# Side-chain changes in a nanobody modelled against ribosomal protein mS41

A helical tryptophan is the most distinctive residue of the surface considered here on the small ribosomal subunit protein mS41 from Kickxellaceae. The site also includes phenylalanines, arginines, aspartates and the N-terminal loop. The binder was a nanobody (VHH). All structures were computational predictions, and each outcome was calculated from the modelled interface rather than measured.

Target sequence: MGQFDNPETFLKTIGRGCEKFAEKFKDWDHLFRVSSAAMKSDMGIGPKQRKWILMWTNKFRLGINPYLIQTSKKHTMKRSERLARAKRRRHD

Starting nanobody: DVQLVESGGGLVQPGGSLRLSCAASESIFRNYLMAWYRQGPGEQRELVAVINVNGYTLYADSVKGRFTISRDNAKNMVYLLMSNLRPEDTAVYYCNRLGSGPWGQGTQVTVSS

Residues are numbered sequentially along each chain, not by an antibody convention. Each mutant was made from, and compared with, the best design so far, called the baseline. The starting nanobody, the first baseline, could not be placed reliably on the target.

## 1. L58I

L58I, in the nanobody's CDR2, was predicted to be neutral and was not kept. Isoleucine moves the branch point closer to the backbone while preserving size and hydrophobicity. Neither design had a dependable pose, so the tie said little about this position.

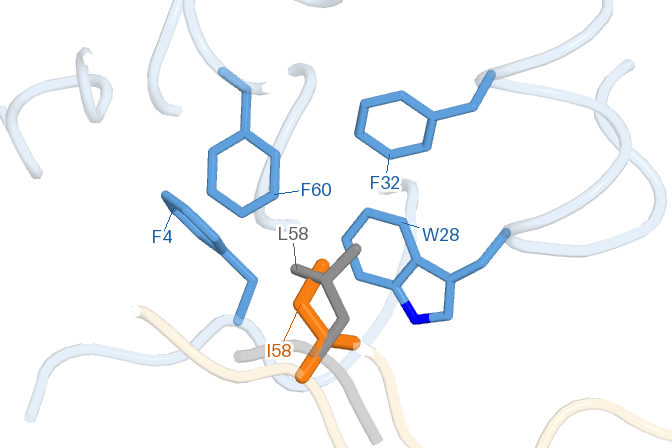
L58I near target F4, W28, F32 and F60, with the old side chain in gray, the new one in orange and target residues in blue. Throughout, dashed lines are the polar contacts of just the one model drawn; the text counts only contacts that most of the models share.

## 2. V53T and L98F

The mutant combining V53T in CDR2 with L98F in CDR3 ranked worse and was discarded. One change replaced a methyl group with a hydroxyl, and the other added an aromatic ring. The placement remained uncertain, leaving no contacts to explain the decline.

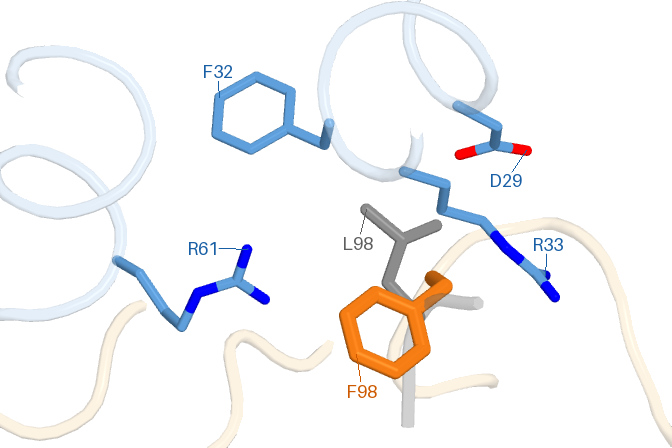
L98F with target D29, F32, R33 and R61.

## 3. Y56R

The predicted effect of Y56R was negative. Exchanging this CDR2 aromatic ring for a long, positively charged side chain produced no settled interface, and the starting design remained the baseline.

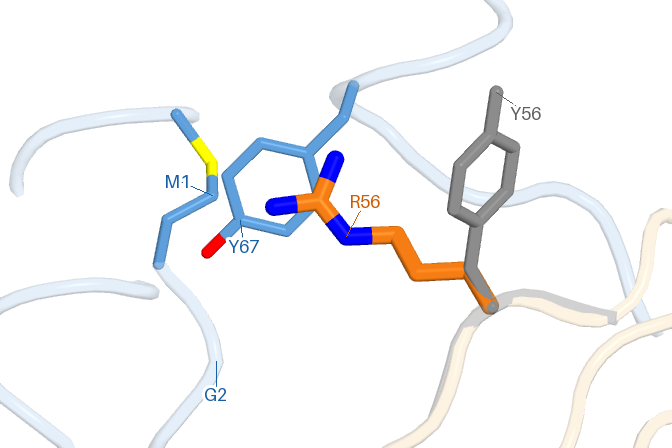
Y56R near target M1, G2 and Y67, with the old binder laid onto the new pose.

## 4. L33Y and N52Y

L33Y in CDR1, together with N52Y in CDR2, was predicted to be deleterious. Both changes added aromatic bulk, but without a trustworthy pose neither could be singled out as the cause. The pair was dropped.

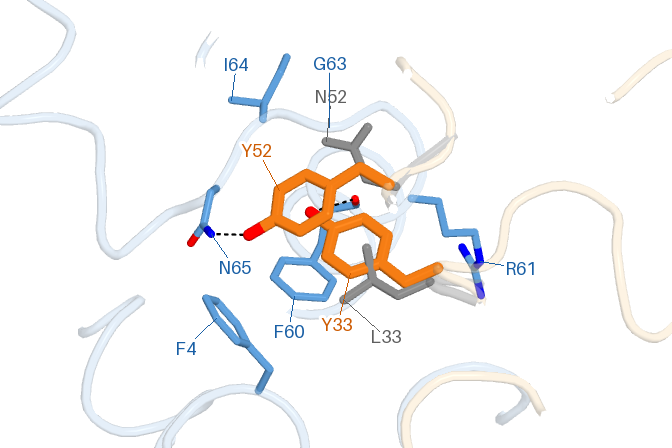
L33Y and N52Y near target F4, F60, R61, G63 and N65, with the old binder laid onto the new pose.

## 5. V53P and Y56M

With V53P and Y56M, both in CDR2, the nanobody ranked far better. A well-defined pose appeared for the first time. Binder P53 lay against target R61, L62 and G63, at the end of a helix, while M56 reached target Q3, F4, F60 and N65.

Proline may have restrained the loop in a suitable shape, and flexible methionine may have fitted among these residues more easily than a rigid tyrosine ring. Their contributions could not be separated, and both entered the new baseline.

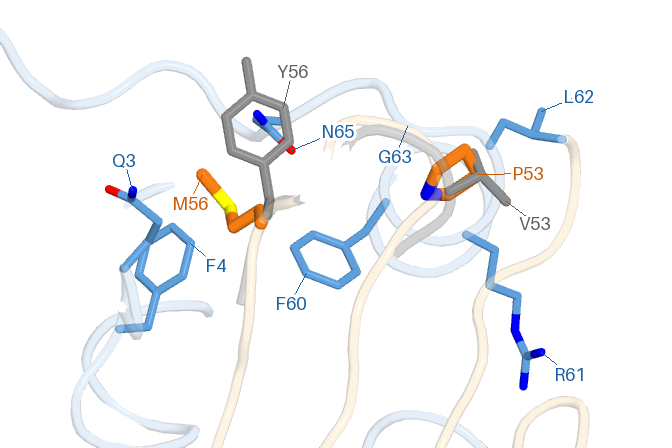
V53P and Y56M with target Q3, F4, F60, R61, L62, G63 and N65.

## 6. P53T and L98F

Pairing P53T with L98F had a large negative predicted effect, and the baseline stood. Binder T53 made no consistent contact where proline had met target R61, L62 and G63. Binder F98 still rested on target F32 but lacked the leucine's contact with R61.

Binder N54 gained a hydrogen bond to the target G63 backbone, but M56 and T57 lost their contacts with target Q3, and Y59 lost its contact with G2. This suggested that CDR2 had loosened along the target's N-terminus.

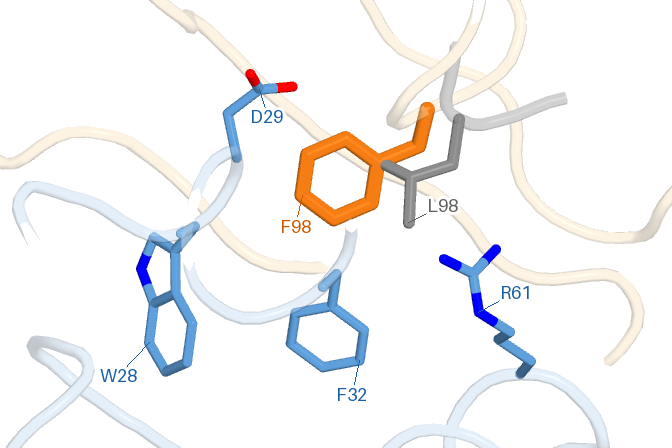
L98F with target W28, D29, F32 and R61.

## 7. Y32N and L58K

The mutant carrying Y32N in CDR1 and L58K ranked far worse and was set aside. It no longer had a reliable pose. Binder Y32 had only grazed target R61, whereas L58 had sat within an aromatic cluster formed by target F4, W28, F32 and F60. Placing a charge among these rings was the likelier problem, although the lysine was not tested alone.

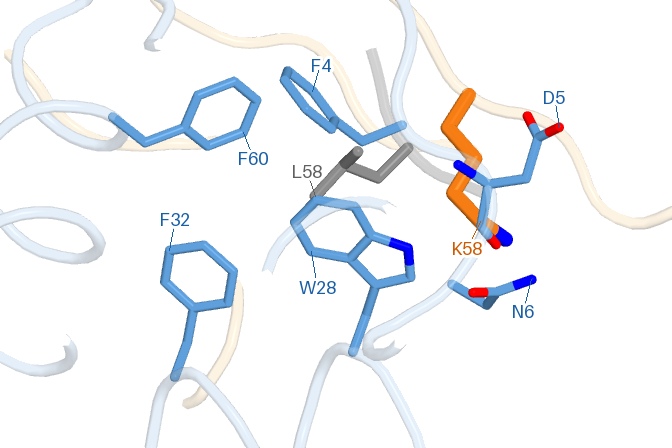
L58K with target F4, D5, N6, W28, F32 and F60.

## 8. P53T and T57R

P53T combined with T57R in CDR2 was predicted to be strongly deleterious, so neither was kept. Binder T53 only skimmed target R61, L62 and G63. The backbone hydrogen bond between binder residue 57 and target Q3 gave way to a marginal contact, and a new bond from binder N54 to the target G63 backbone did not compensate.

This mutant and mutant 6 both lacked the proline and both lost packing at position 53, which implicated P53T without isolating it.

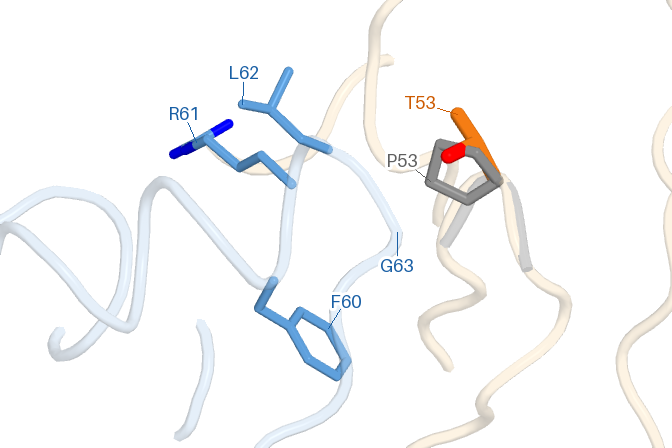
P53T with target F60, R61, L62 and G63.

## 9. N54L and L58I

Changing N54 to leucine and L58 to isoleucine, both in CDR2, made the nanobody rank much worse. The pose became uncertain and the mutant was discarded. Binder N54 had lain against target G63, where leucine offers no side-chain hydrogen bonding. Isoleucine may also have fitted the target's aromatic cluster poorly, a cost that mutant 1 could have concealed because it had no defined interface to lose.

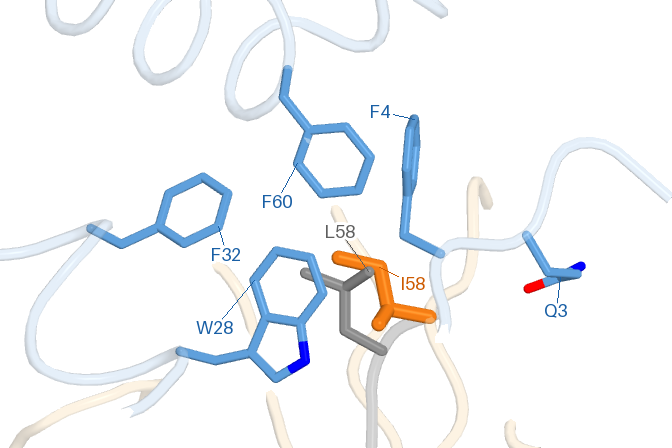
L58I with target Q3, F4, W28, F32 and F60.

## 10. L33R and M56L

For L33R with M56L, the predicted effect was strongly negative, and the baseline was retained. No dependable placement survived. Binder L33 had contacted target F60 and R61, so an arginine there might have crowded the helix end or been repelled by R61. Leucine, shorter and branched, might also have failed to match the reach of M56 between target F4, F60 and N65.

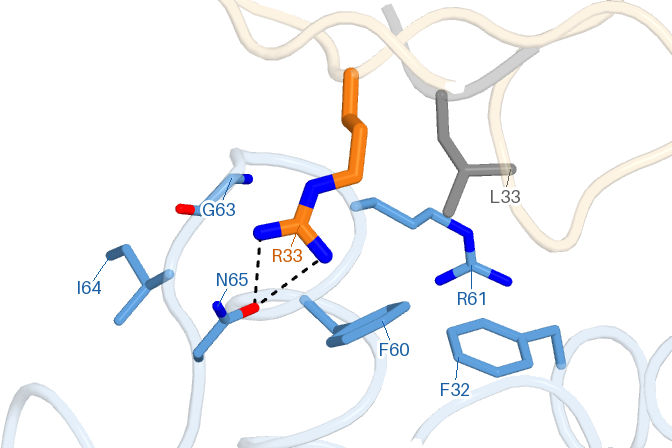
L33R with target F32, F60, R61, G63, I64 and N65.

## 11. L33S and L98F

L33S together with L98F was predicted to be beneficial, and this mutant became the baseline. Where leucine had only packed, binder S33 hydrogen-bonded to the backbone of target F60 and R61 and added a backbone-to-backbone bond with R61. Binder F98 kept the contact with target F32 and bonded to R61 through its own backbone.

Binder Y32 now packed against target R61 and L62, and N52 against G63. In exchange, binder Y37 lost its hydrogen bond to target D29, T57 its bond to Q3, and P53 its contact with R61.

A helix end exposes backbone carbonyls, which a small hydroxyl-bearing residue can approach closely. This may explain why serine fared better than tyrosine or arginine, although all were tested alongside other changes. L98F had also appeared in mutants that ranked worse, so its own value remained unclear.

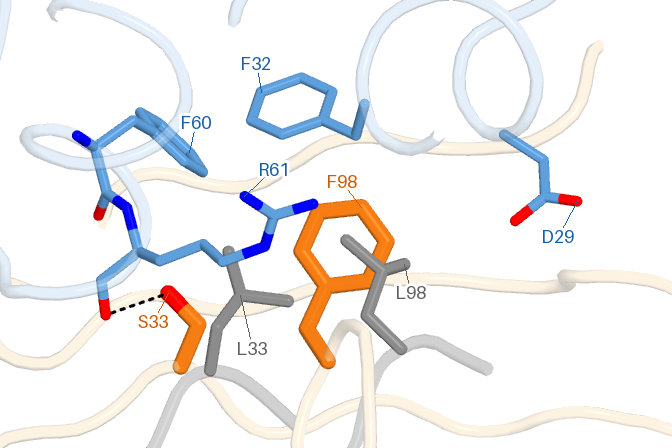
L33S and L98F with target D29, F32, F60 and R61.

## 12. T57R

On its own, T57R ranked better and was carried forward. In the baseline, the backbone of binder T57 had paired with that of target G2 and F4, and arginine preserved this pairing. The threonine side chain's hydrogen bond to the G2 backbone disappeared, as did one between binder Y37 and target R33.

These contacts did not explain the gain. The result did cast further suspicion on P53T in mutant 8, though the baseline had changed in between.

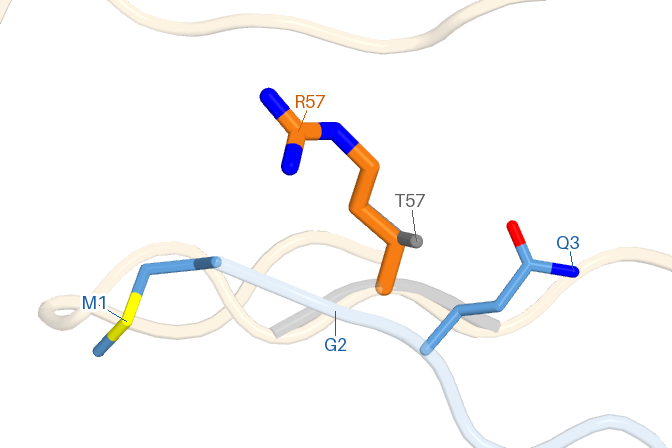
T57R with target M1, G2 and Q3.

## 13. M56S and L58I

The combination of M56S and L58I was predicted to be highly deleterious and was not adopted. The pose was no longer reliable. Binder M56 had spanned target G2, Q3, F4, F60 and N65, and serine was probably too short and polar to replace it. L58I simultaneously reshaped the side chain in the aromatic cluster, so both neighboring contacts with target F4 and F60 were at risk.

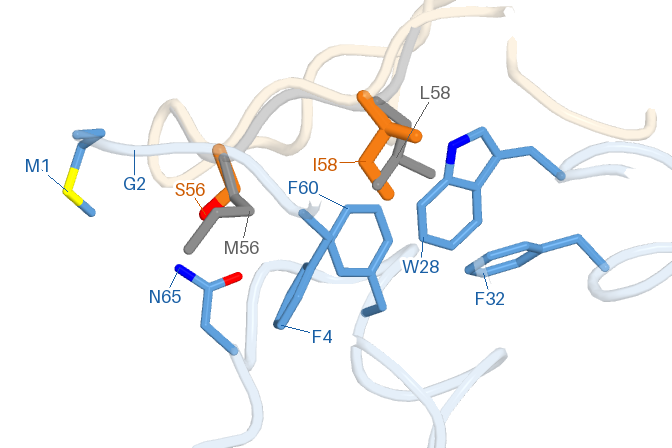
M56S and L58I near target G2, F4, W28, F32, F60 and N65, with the mutant laid onto the earlier design's pose.

## 14. G55D

G55D in CDR2 left the ranking essentially unchanged, and glycine stayed in the baseline. Either residue made only glancing contact with target G2, consistent with a tolerant position at the edge of the interface. Packing on target G63 shifted from binder N52 to N54, and binder S33 lost its backbone-to-backbone bond with target R61.

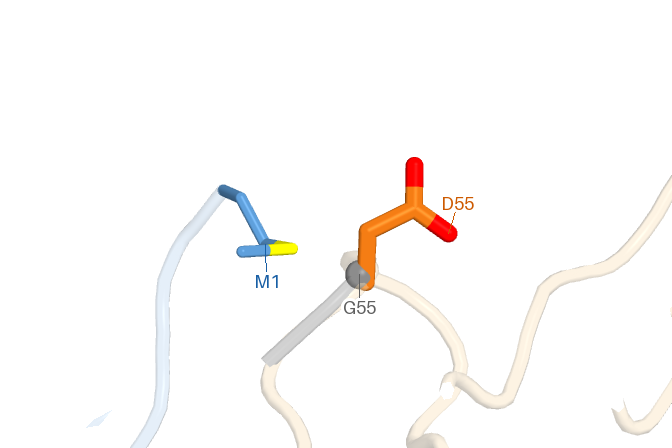
G55D with target M1.

## 15. P53K and L58F

The mutant with P53K and L58F ranked far below the baseline and was dropped. It could not be placed with any certainty. Lysine removed the ring that had rested on target L62 and G63, and phenylalanine may have been too large for the space among target F4, W28, F32 and F60. Either change could have accounted for the loss.

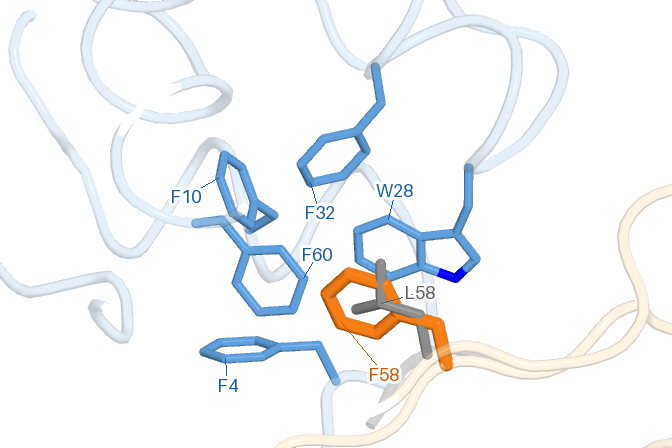
L58F with target F4, F10, W28, F32 and F60.

## 16. G55L and Y59F

G55L and Y59F, both in CDR2, had a positive predicted effect and joined the baseline. Binder L55, like glycine, only brushed target G2. Binder F59 kept the tyrosine's packing on target Q3 and its backbone hydrogen bond to W28, suggesting that the hydroxyl was dispensable. The unchanged contacts offered no reason for the improvement, and neither change could be credited alone.

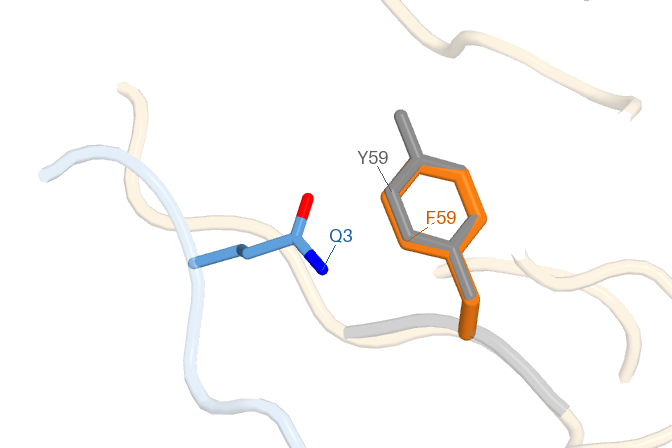
Y59F with target Q3.

## 17. N52H and G99W

N52H, paired with G99W in CDR3, was predicted to be severely deleterious, and the baseline held. The mutant lacked a reliable pose. Binder N52 had hydrogen-bonded to the target F60 backbone and to N65 while packing against F60 and G63, a geometry that histidine might not reproduce. Binder G99 had been in slight contact with target R33 and R61, and there may have been no room for tryptophan.

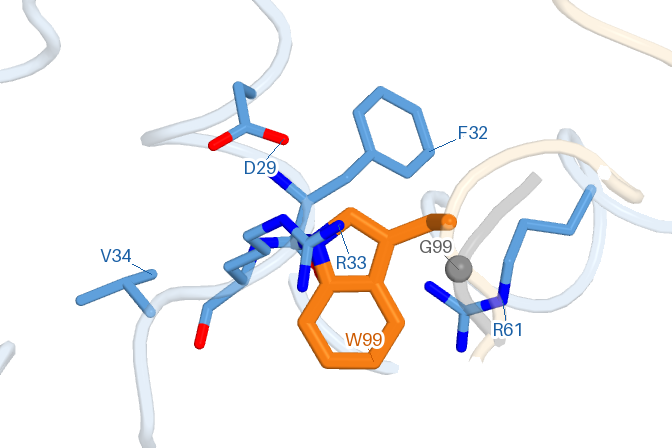
G99W with target D29, F32, R33, V34 and R61.

## The final design and the preferences of mS41

Mutant 16 was the best design overall. It carried L33S, V53P, G55L, Y56M, T57R, Y59F and L98F, had a confidently modelled interface, and ranked far better than the starting nanobody.

Final nanobody: DVQLVESGGGLVQPGGSLRLSCAASESIFRNYSMAWYRQGPGEQRELVAVINPNLMRLFADSVKGRFTISRDNAKNMVYLLMSNLRPEDTAVYYCNRFGSGPWGQGTQVTVSS

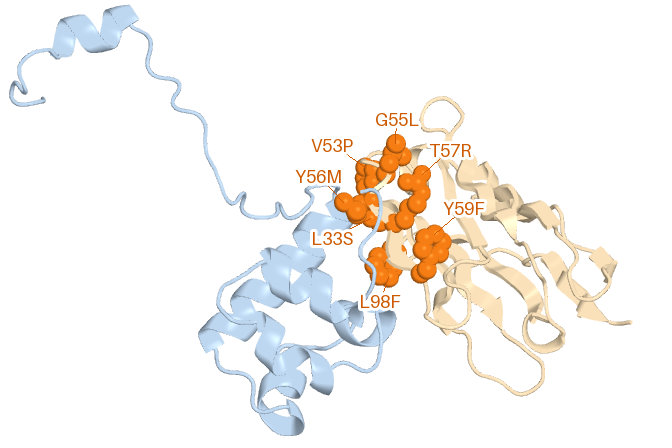
The final complex, with the target in pale blue, the binder in pale orange and side chains that differ from the start as orange spheres.

The predictions favored an interface built mainly on CDR2, with medium-sized hydrophobic side chains against the target's aromatic cluster. Binder L58 met target F4, W28, F32 and F60, and flexible M56 bridged the target's N-terminus, F60 and N65. Binder F98 added packing on target F32, and framework L47 on W28 and D29.

Around target F60 to G63, the models favored small polar residues at binder positions 33, 52 and 54, which hydrogen-bonded to the target backbone, together with proline at 53 and Y32 alongside. Binder R57 and F59 made their hydrogen bonds through the backbone, to target G2 and F4 and to W28 respectively, while framework K64 bonded to the target D5 backbone. Position 55 tolerated both charged and hydrophobic side chains.

The predictions argued against replacing binder P53, M56 or L58, and against larger residues at 33, 52 or 99. These warnings rested largely on paired changes, so they apply most firmly to the combinations tested.